# Designing a nanobody against an HPr domain-containing protein

The target is an HPr domain-containing protein from Bacillota, and the sequence used here may be just one domain of it. Its binding site is mostly helical, with a patch of hydrophobic side chains alongside polar and charged ones.

Target sequence: MCSIMIQLHSIKELHSFIDIINEYPGSYEIAKGSYAVNAKSLMTLLSLDLSKPFKLIISSENADEVLNKIQPFILHE

Starting nanobody (VHH): QLQLVESGGGLVQAGGSMRLSCAASRNIANLALGWHRQAPGKQRELVAKIIGIYPLYADSVKGRFTISRDNTKNTVYLQMNSLKVEDTAVYYCAARDYDRGLDYWGQGTQVTVSS

Predicted structure:
Amino acid sequence: MCSIMIQLHSIKELHSFIDIINEYPGSYEIAKGSYAVNAKSLMTLLSLDLSKPFKLIISSENADEVLNKIQPFILHE
Amino acid sequence: QLQLVESGGGLVQAGGSMRLSCAASRNIANLALGWHRQAPGKQRELVAKIIGIYPLYADSVKGRFTISRDNTKNTVYLQMNSLKVEDTAVYYCAARDYDRGLDYWGQGTQVTVSS
């Protein structure tokens, strides 16, 4: 289980992020206050404000591979 | 199961416009939707897709084509303007159900652009 801050700067990045997380099994959640919601849910994705970062929670055997692919979207500050 | 049926294709003059429709057999609100095309002798390529309200276009059609969806009619559209001969292809409606990991394709509709 790991968590990372994600920032998507364009619609192209949004589409790419969605495609990547849907390639891998495991649990992918977005933190919403005191609880988390499914990051693979289209309703969750429709609620995203592309101008704001969000916290992604990954519980997967493939976490390292996913983190490598989503590196361009990881917020480093 | 989800069935997708395209319509609206046909013959059109270069510079003209055409609107493709894709009727879905059930609710599309939670689906990613798109249009692909295949020209003779070429591989199928993405034309446009839409996730929620966020469209993405191939560079070759950007500014000329518009994807839209009407969830109340379970229909996705492709408005094609300023058509060129190179837009001639069979156009396929596609949907992805991320919750089930399933992709769905229509049968295709022919678009022919004459000069």

All structures and outcomes here are computed rather than measured, so every effect on binding is a prediction. Residues are numbered sequentially along each chain, not by an antibody scheme. Each candidate makes one mutation in the best design so far, in one of the binder's three recognition regions, CDR1 to CDR3.

## Around target Leu42

What happens with Leu31Tyr, when the original CDR1 leucine only grazes target Leu42?

The candidate ranks worse than the starting design, and its position on the target is uncertain. Tyrosine's larger, partly polar side chain may fit this loop poorly, but the faint original contact explains little.

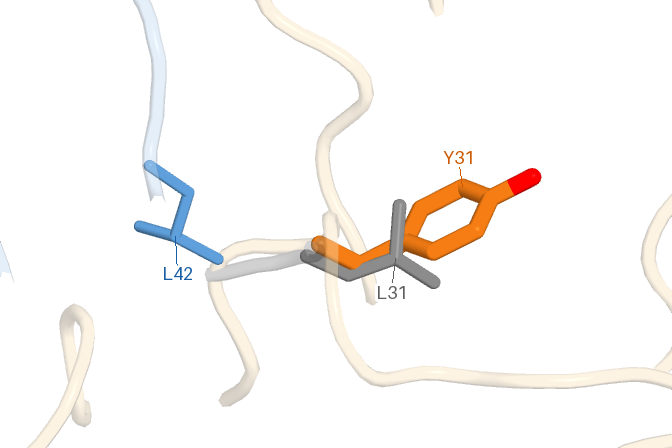
Leu31Tyr is shown near target Leu42, with the old side chain in gray, the new one in orange and the target in blue. Only one of the repeated predictions is pictured each time, with dashes for its possible hydrogen bonds; the text counts only contacts that most of the models share.

Binder Ile51, in CDR2, rests against target His15, Ile18 and Leu42. Does moving its side-chain branch with Ile51Leu matter?

The ranking is about the same, and the starting design stays. Leucine meets the same three target residues, so one hydrophobic shape apparently stands in for the other in this setting.

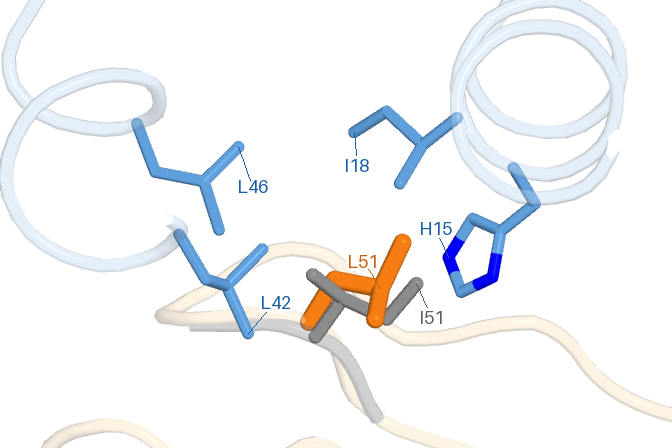
Ile51Leu is shown with target His15, Ile18, Leu42 and Leu46.

## The polar side of the site

In CDR3, binder Asp99 brushes target Lys40 and Ser41. How does Asp99Tyr fare?

It gives a poorer predicted binder with no reliable placement. Aspartate's negative charge may complement the nearby lysine even without close contact, or the loop may struggle to accommodate a ring.

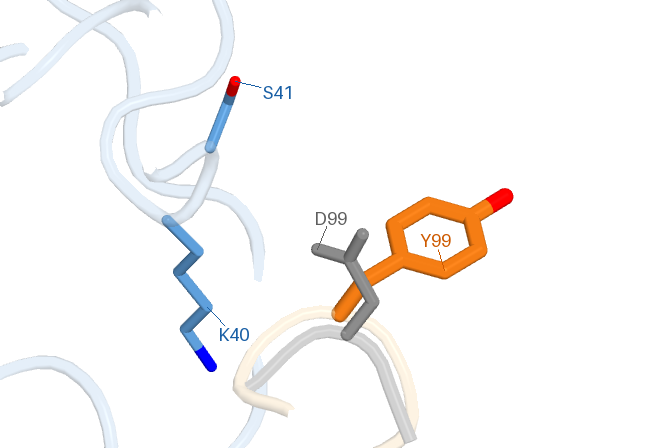
Asp99Tyr appears beside target Lys40 and Ser41.

Binder Lys49, in CDR2, lies against target His15 and forms a salt bridge with target Asp19. What does Lys49Asn do?

This candidate ranks worse, and its contacts cannot be assigned with confidence. Asparagine is short and neutral, so it probably lacks both the reach and the charge that suit the target's aspartate.

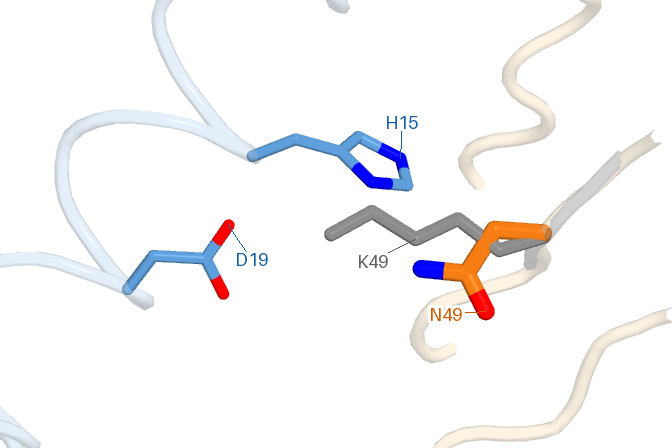
Lys49Asn is laid onto the earlier design's pose beside target His15 and Asp19.

What follows from Arg96His, at a CDR3 position that only just reaches target Asn22?

The result is a poorer predicted binder whose orientation is unresolved. Histidine is shorter and mostly uncharged, so arginine's length or charge may matter more than its slight contact suggests.

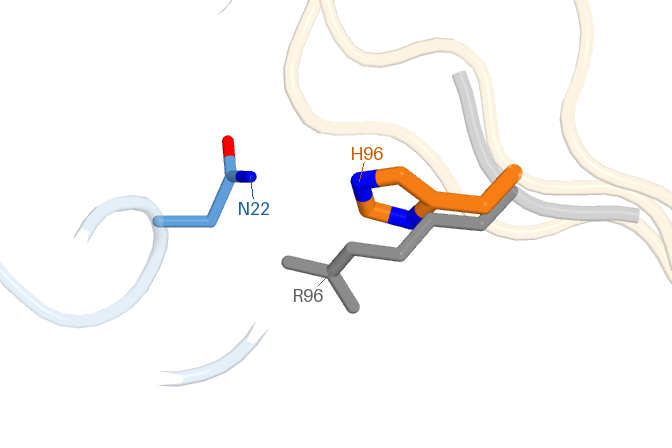
Arg96His is shown near target Asn22.

Binder Ile50, in CDR2, makes only glancing contact with target His15. How does Ile50Leu compare?

It ranks worse, with no dependable model of the complex. The contacts do not explain this, though isoleucine's branch near the backbone may help support the neighboring binder residues.

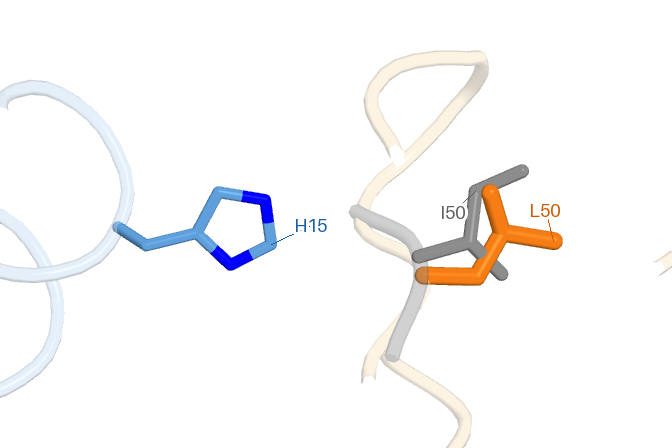
Ile50Leu is shown near target His15.

Binder Tyr98, in CDR3, leans on target Ile18 and Asn22 and hydrogen-bonds to target Asp19. What is the effect of Tyr98Thr?

The candidate is a poorer predicted binder and cannot be placed reliably. Threonine retains a hydroxyl, but without the ring it probably can neither cover the same surface nor carry that hydroxyl to the aspartate.

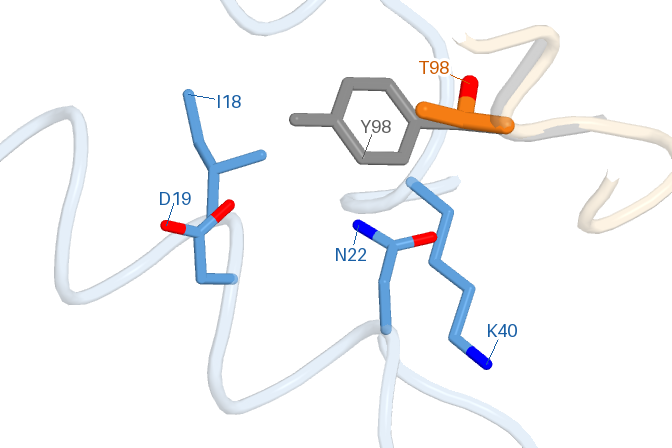
Tyr98Thr is laid onto the earlier design's pose among target Ile18, Asp19, Asn22 and Lys40.

## From target Leu42 and Met43 across to Asp19

Binder Ala29, in CDR1, has minimal contact with target Leu42. What comes of enlarging it with Ala29Leu?

The ranking is essentially unchanged, so the starting sequence remains the best design so far. Leucine now touches target Met43, but this contact may be too exposed to contribute much.

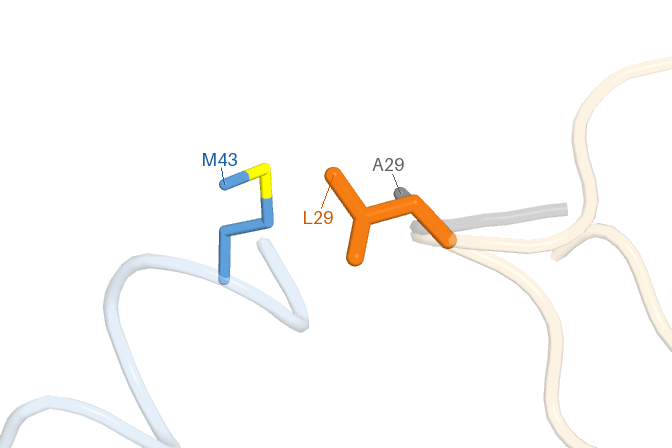
Ala29Leu is shown beside target Met43.

How does Lys49Arg fare, given the binder lysine's contact with target His15 and its salt bridge to target Asp19?

It ranks far better and is carried forward. Arginine keeps both interactions, and binder Arg96 gains its own salt bridge to target Asp19. Arginine's broad charged group offers more hydrogen-bonding geometries than lysine's, which may help both binder residues settle around the aspartate. Together with the asparagine result, this suggests that position 49 benefits from reach and positive charge, with shape also counting.

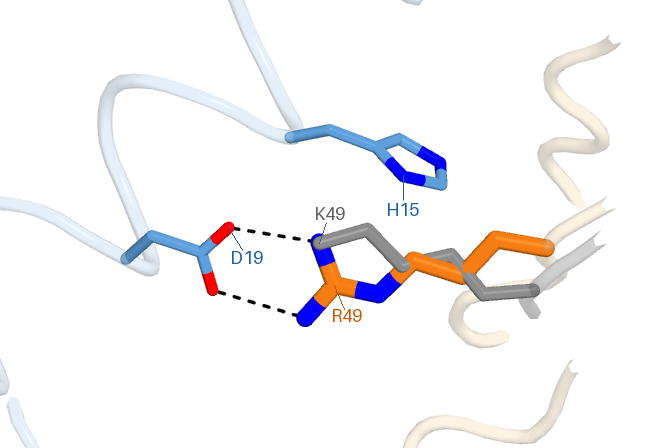
Lys49Arg is shown with target His15 and Asp19.

In this new best design, binder Tyr98 contacts target Ile18, Asn22 and Leu42 and hydrogen-bonds to target Asp19. What does Tyr98Arg bring?

It yields a far poorer predicted binder with an uncertain binding mode. A third arginine near the aspartate may crowd like charges together. Since threonine also ranks worse here, the likelier common cause is the loss of a ring that covers hydrophobic surface while positioning a hydroxyl.

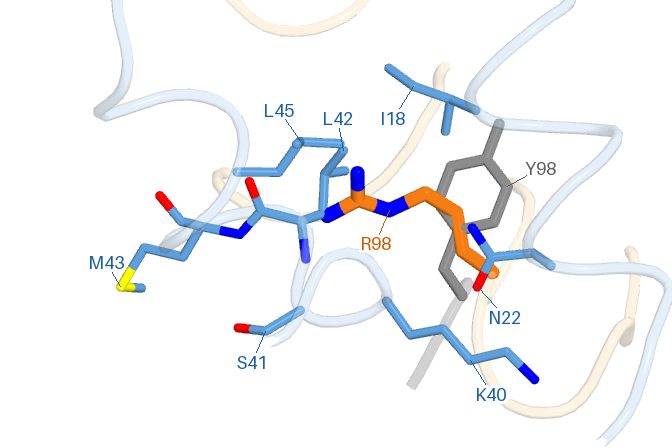
Tyr98Arg is laid onto the earlier design's pose near target residues including Ile18, Asn22 and Leu42.

Binder Asn30, in CDR1, sits against target Met43. What happens with Asn30Arg?

The candidate ranks far worse and is set aside. Arginine still meets target Met43, but CDR3 loses contacts: binder Arg96 gives up its salt bridge to target Asp19, and binder Tyr98 loses both its hydrogen bond to that aspartate and its contact with target Leu42. In this sequence, the cost seems to arise away from the mutation itself.

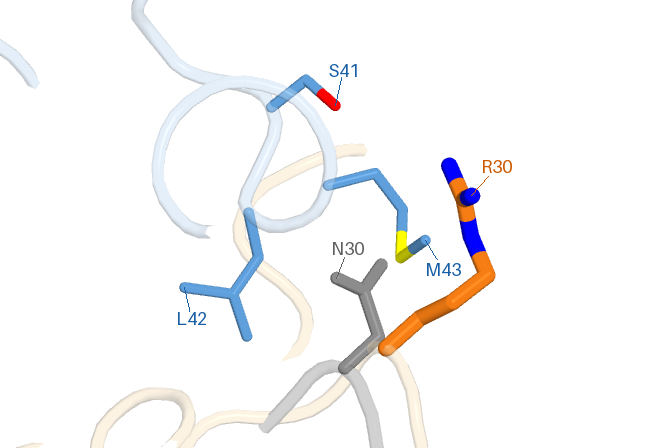
Asn30Arg is shown with target Ser41, Leu42 and Met43.

## CDR2 and the helix bearing target His15

With Arg49 in the binder, its Ile51 touches target His15, Ile18, Leu42 and Leu46. How does Ile51Leu compare in this setting?

It is a better predicted binder and becomes the best design so far. Leucine keeps target His15 and Leu42 while trading Ile18 and Leu46 for Leu14, and binder Arg49 gains a hydrogen bond to the backbone of target His15. The same mutation is neutral alongside binder Lys49, so its benefit appears to depend on the arginine, perhaps by letting it sit closer to the helix.

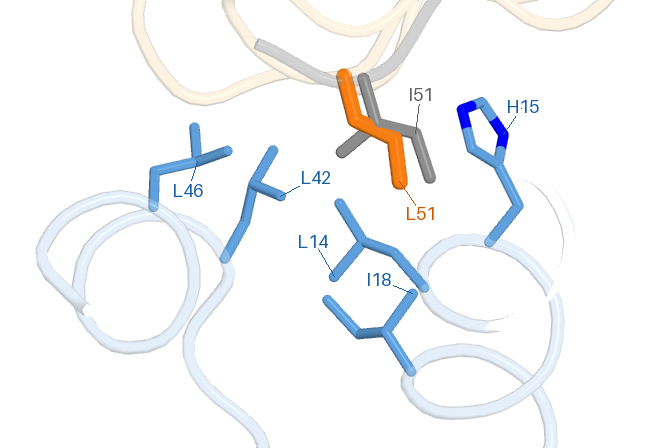
Ile51Leu is shown among target Leu14, His15, Ile18, Leu42 and Leu46.

What does Pro55Val do, at a CDR2 position that skims target Ile11 and His15?

It ranks far worse, leaving no trustworthy picture of the complex. Such light contacts hardly account for that. Proline restricts the backbone and may hold its binder neighbors, Tyr54 and Leu56, in position.

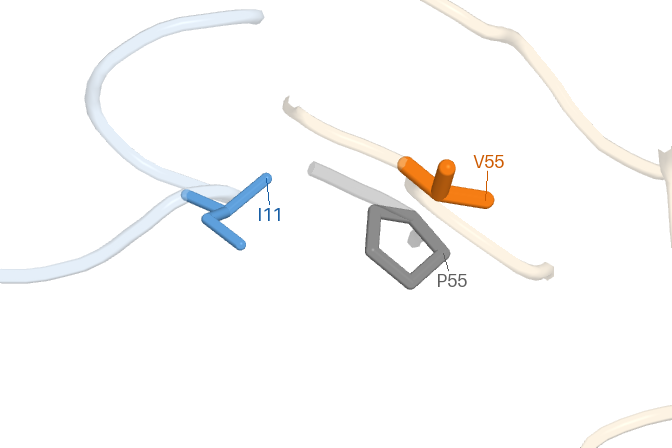
Pro55Val is shown near target Ile11.

Binder Leu56, also in CDR2, nestles against target Lys12 and His15. How does the aromatic replacement Leu56Phe fare?

The candidate is a far poorer predicted binder. Phenylalanine touches the same two target residues, so the contacts offer no explanation, although a larger, rigid ring may fit less comfortably.

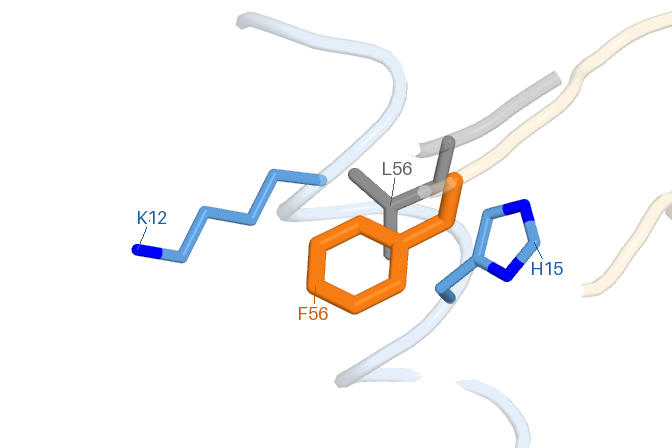
Leu56Phe is shown with target Lys12 and His15.

Binder Leu51 now lies against target Leu14, His15 and Leu42. What follows from Leu51Tyr?

This ranks far worse, and the nanobody's placement becomes doubtful. With both isoleucine and leucine accommodated here, the space probably suits a medium aliphatic side chain and has little room for a ring with a polar tip.

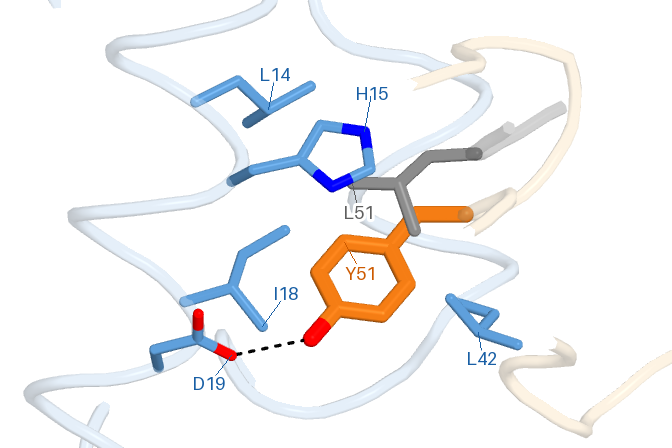
Leu51Tyr is shown among target Leu14, His15, Ile18, Asp19 and Leu42.

## Along the target from Met43 to Leu50

Binder Asn30 still touches target Met43 in the design carrying Arg49 and Leu51. What does Asn30Arg do here?

It ranks better and is kept. Arginine contacts target Met43, this time without the CDR3 losses. The only sequence difference from the earlier Asn30Arg candidate is binder Leu51, which may steady the interface enough to accept the longer side chain. Arginine's aliphatic stem could suit methionine, but the contacts alone do not explain the gain.

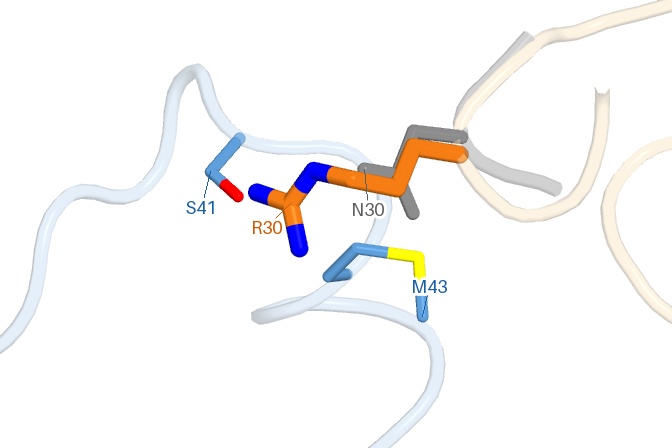
Asn30Arg is shown beside target Ser41 and Met43.

Binder Tyr54, in CDR2, contacts target Ile11, Leu14, Leu46 and Leu50, while its backbone hydrogen-bonds to target His15. What is the effect of Tyr54Val?

A far poorer predicted binder results, with no well-defined position on the target. Valine is hydrophobic but probably too small to span the patch that the ring covers, so tyrosine stays.

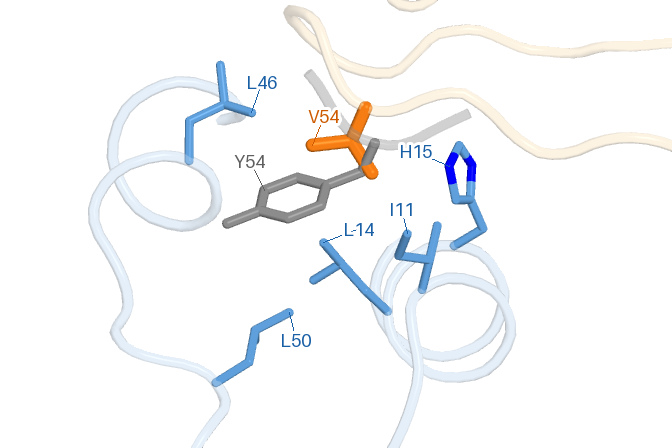
Tyr54Val is shown with target Ile11, Leu14, His15, Leu46 and Leu50.

## The interface as a whole

The best design overall carries Asn30Arg, Lys49Arg and Ile51Leu. It ranks far better than the start, and its interface is predicted with confidence.

Final sequence: QLQLVESGGGLVQAGGSMRLSCAASRNIARLALGWHRQAPGKQRELVARILGIYPLYADSVKGRFTISRDNTKNTVYLQMNSLKVEDTAVYYCAARDYDRGLDYWGQGTQVTVSS

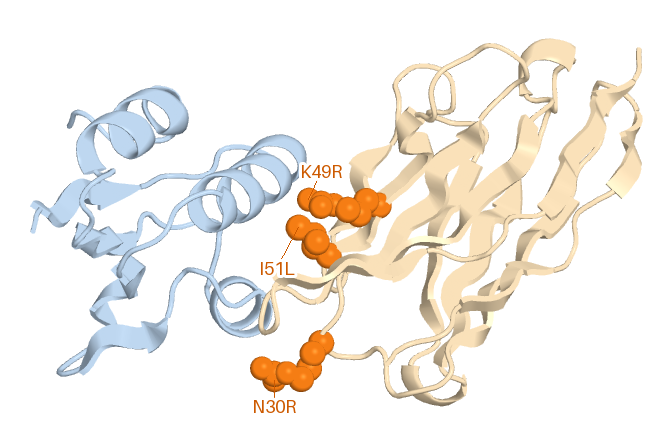
The final complex shows the target in pale blue and the binder in pale orange, with the side chains from Asn30Arg, Lys49Arg and Ile51Leu as orange spheres.

The predictions favor a binder that surrounds target Asp19 with long, positive side chains at binder positions 49 and 96, arginine being the best tried at each. Binder Tyr98 adds a hydrogen bond to the same aspartate while covering target Ile18, Asn22 and Leu42.

Around target His15 and the hydrophobic patch, they favor leucines at binder positions 51 and 56, a broad tyrosine ring at 54 and proline at 55. Arginine at binder position 30, against target Met43, is favored only once Leu51 has joined Arg49, so a mutation can deserve another look after the design changes.

The predictions argue against shortening binder residues 49, 54, 96 or 98, replacing the ring at 98 with a charge, or adding aromatic bulk at 31, 51, 56 or 99. They also favor keeping binder Ile50 and Pro55, however little of the target these residues touch.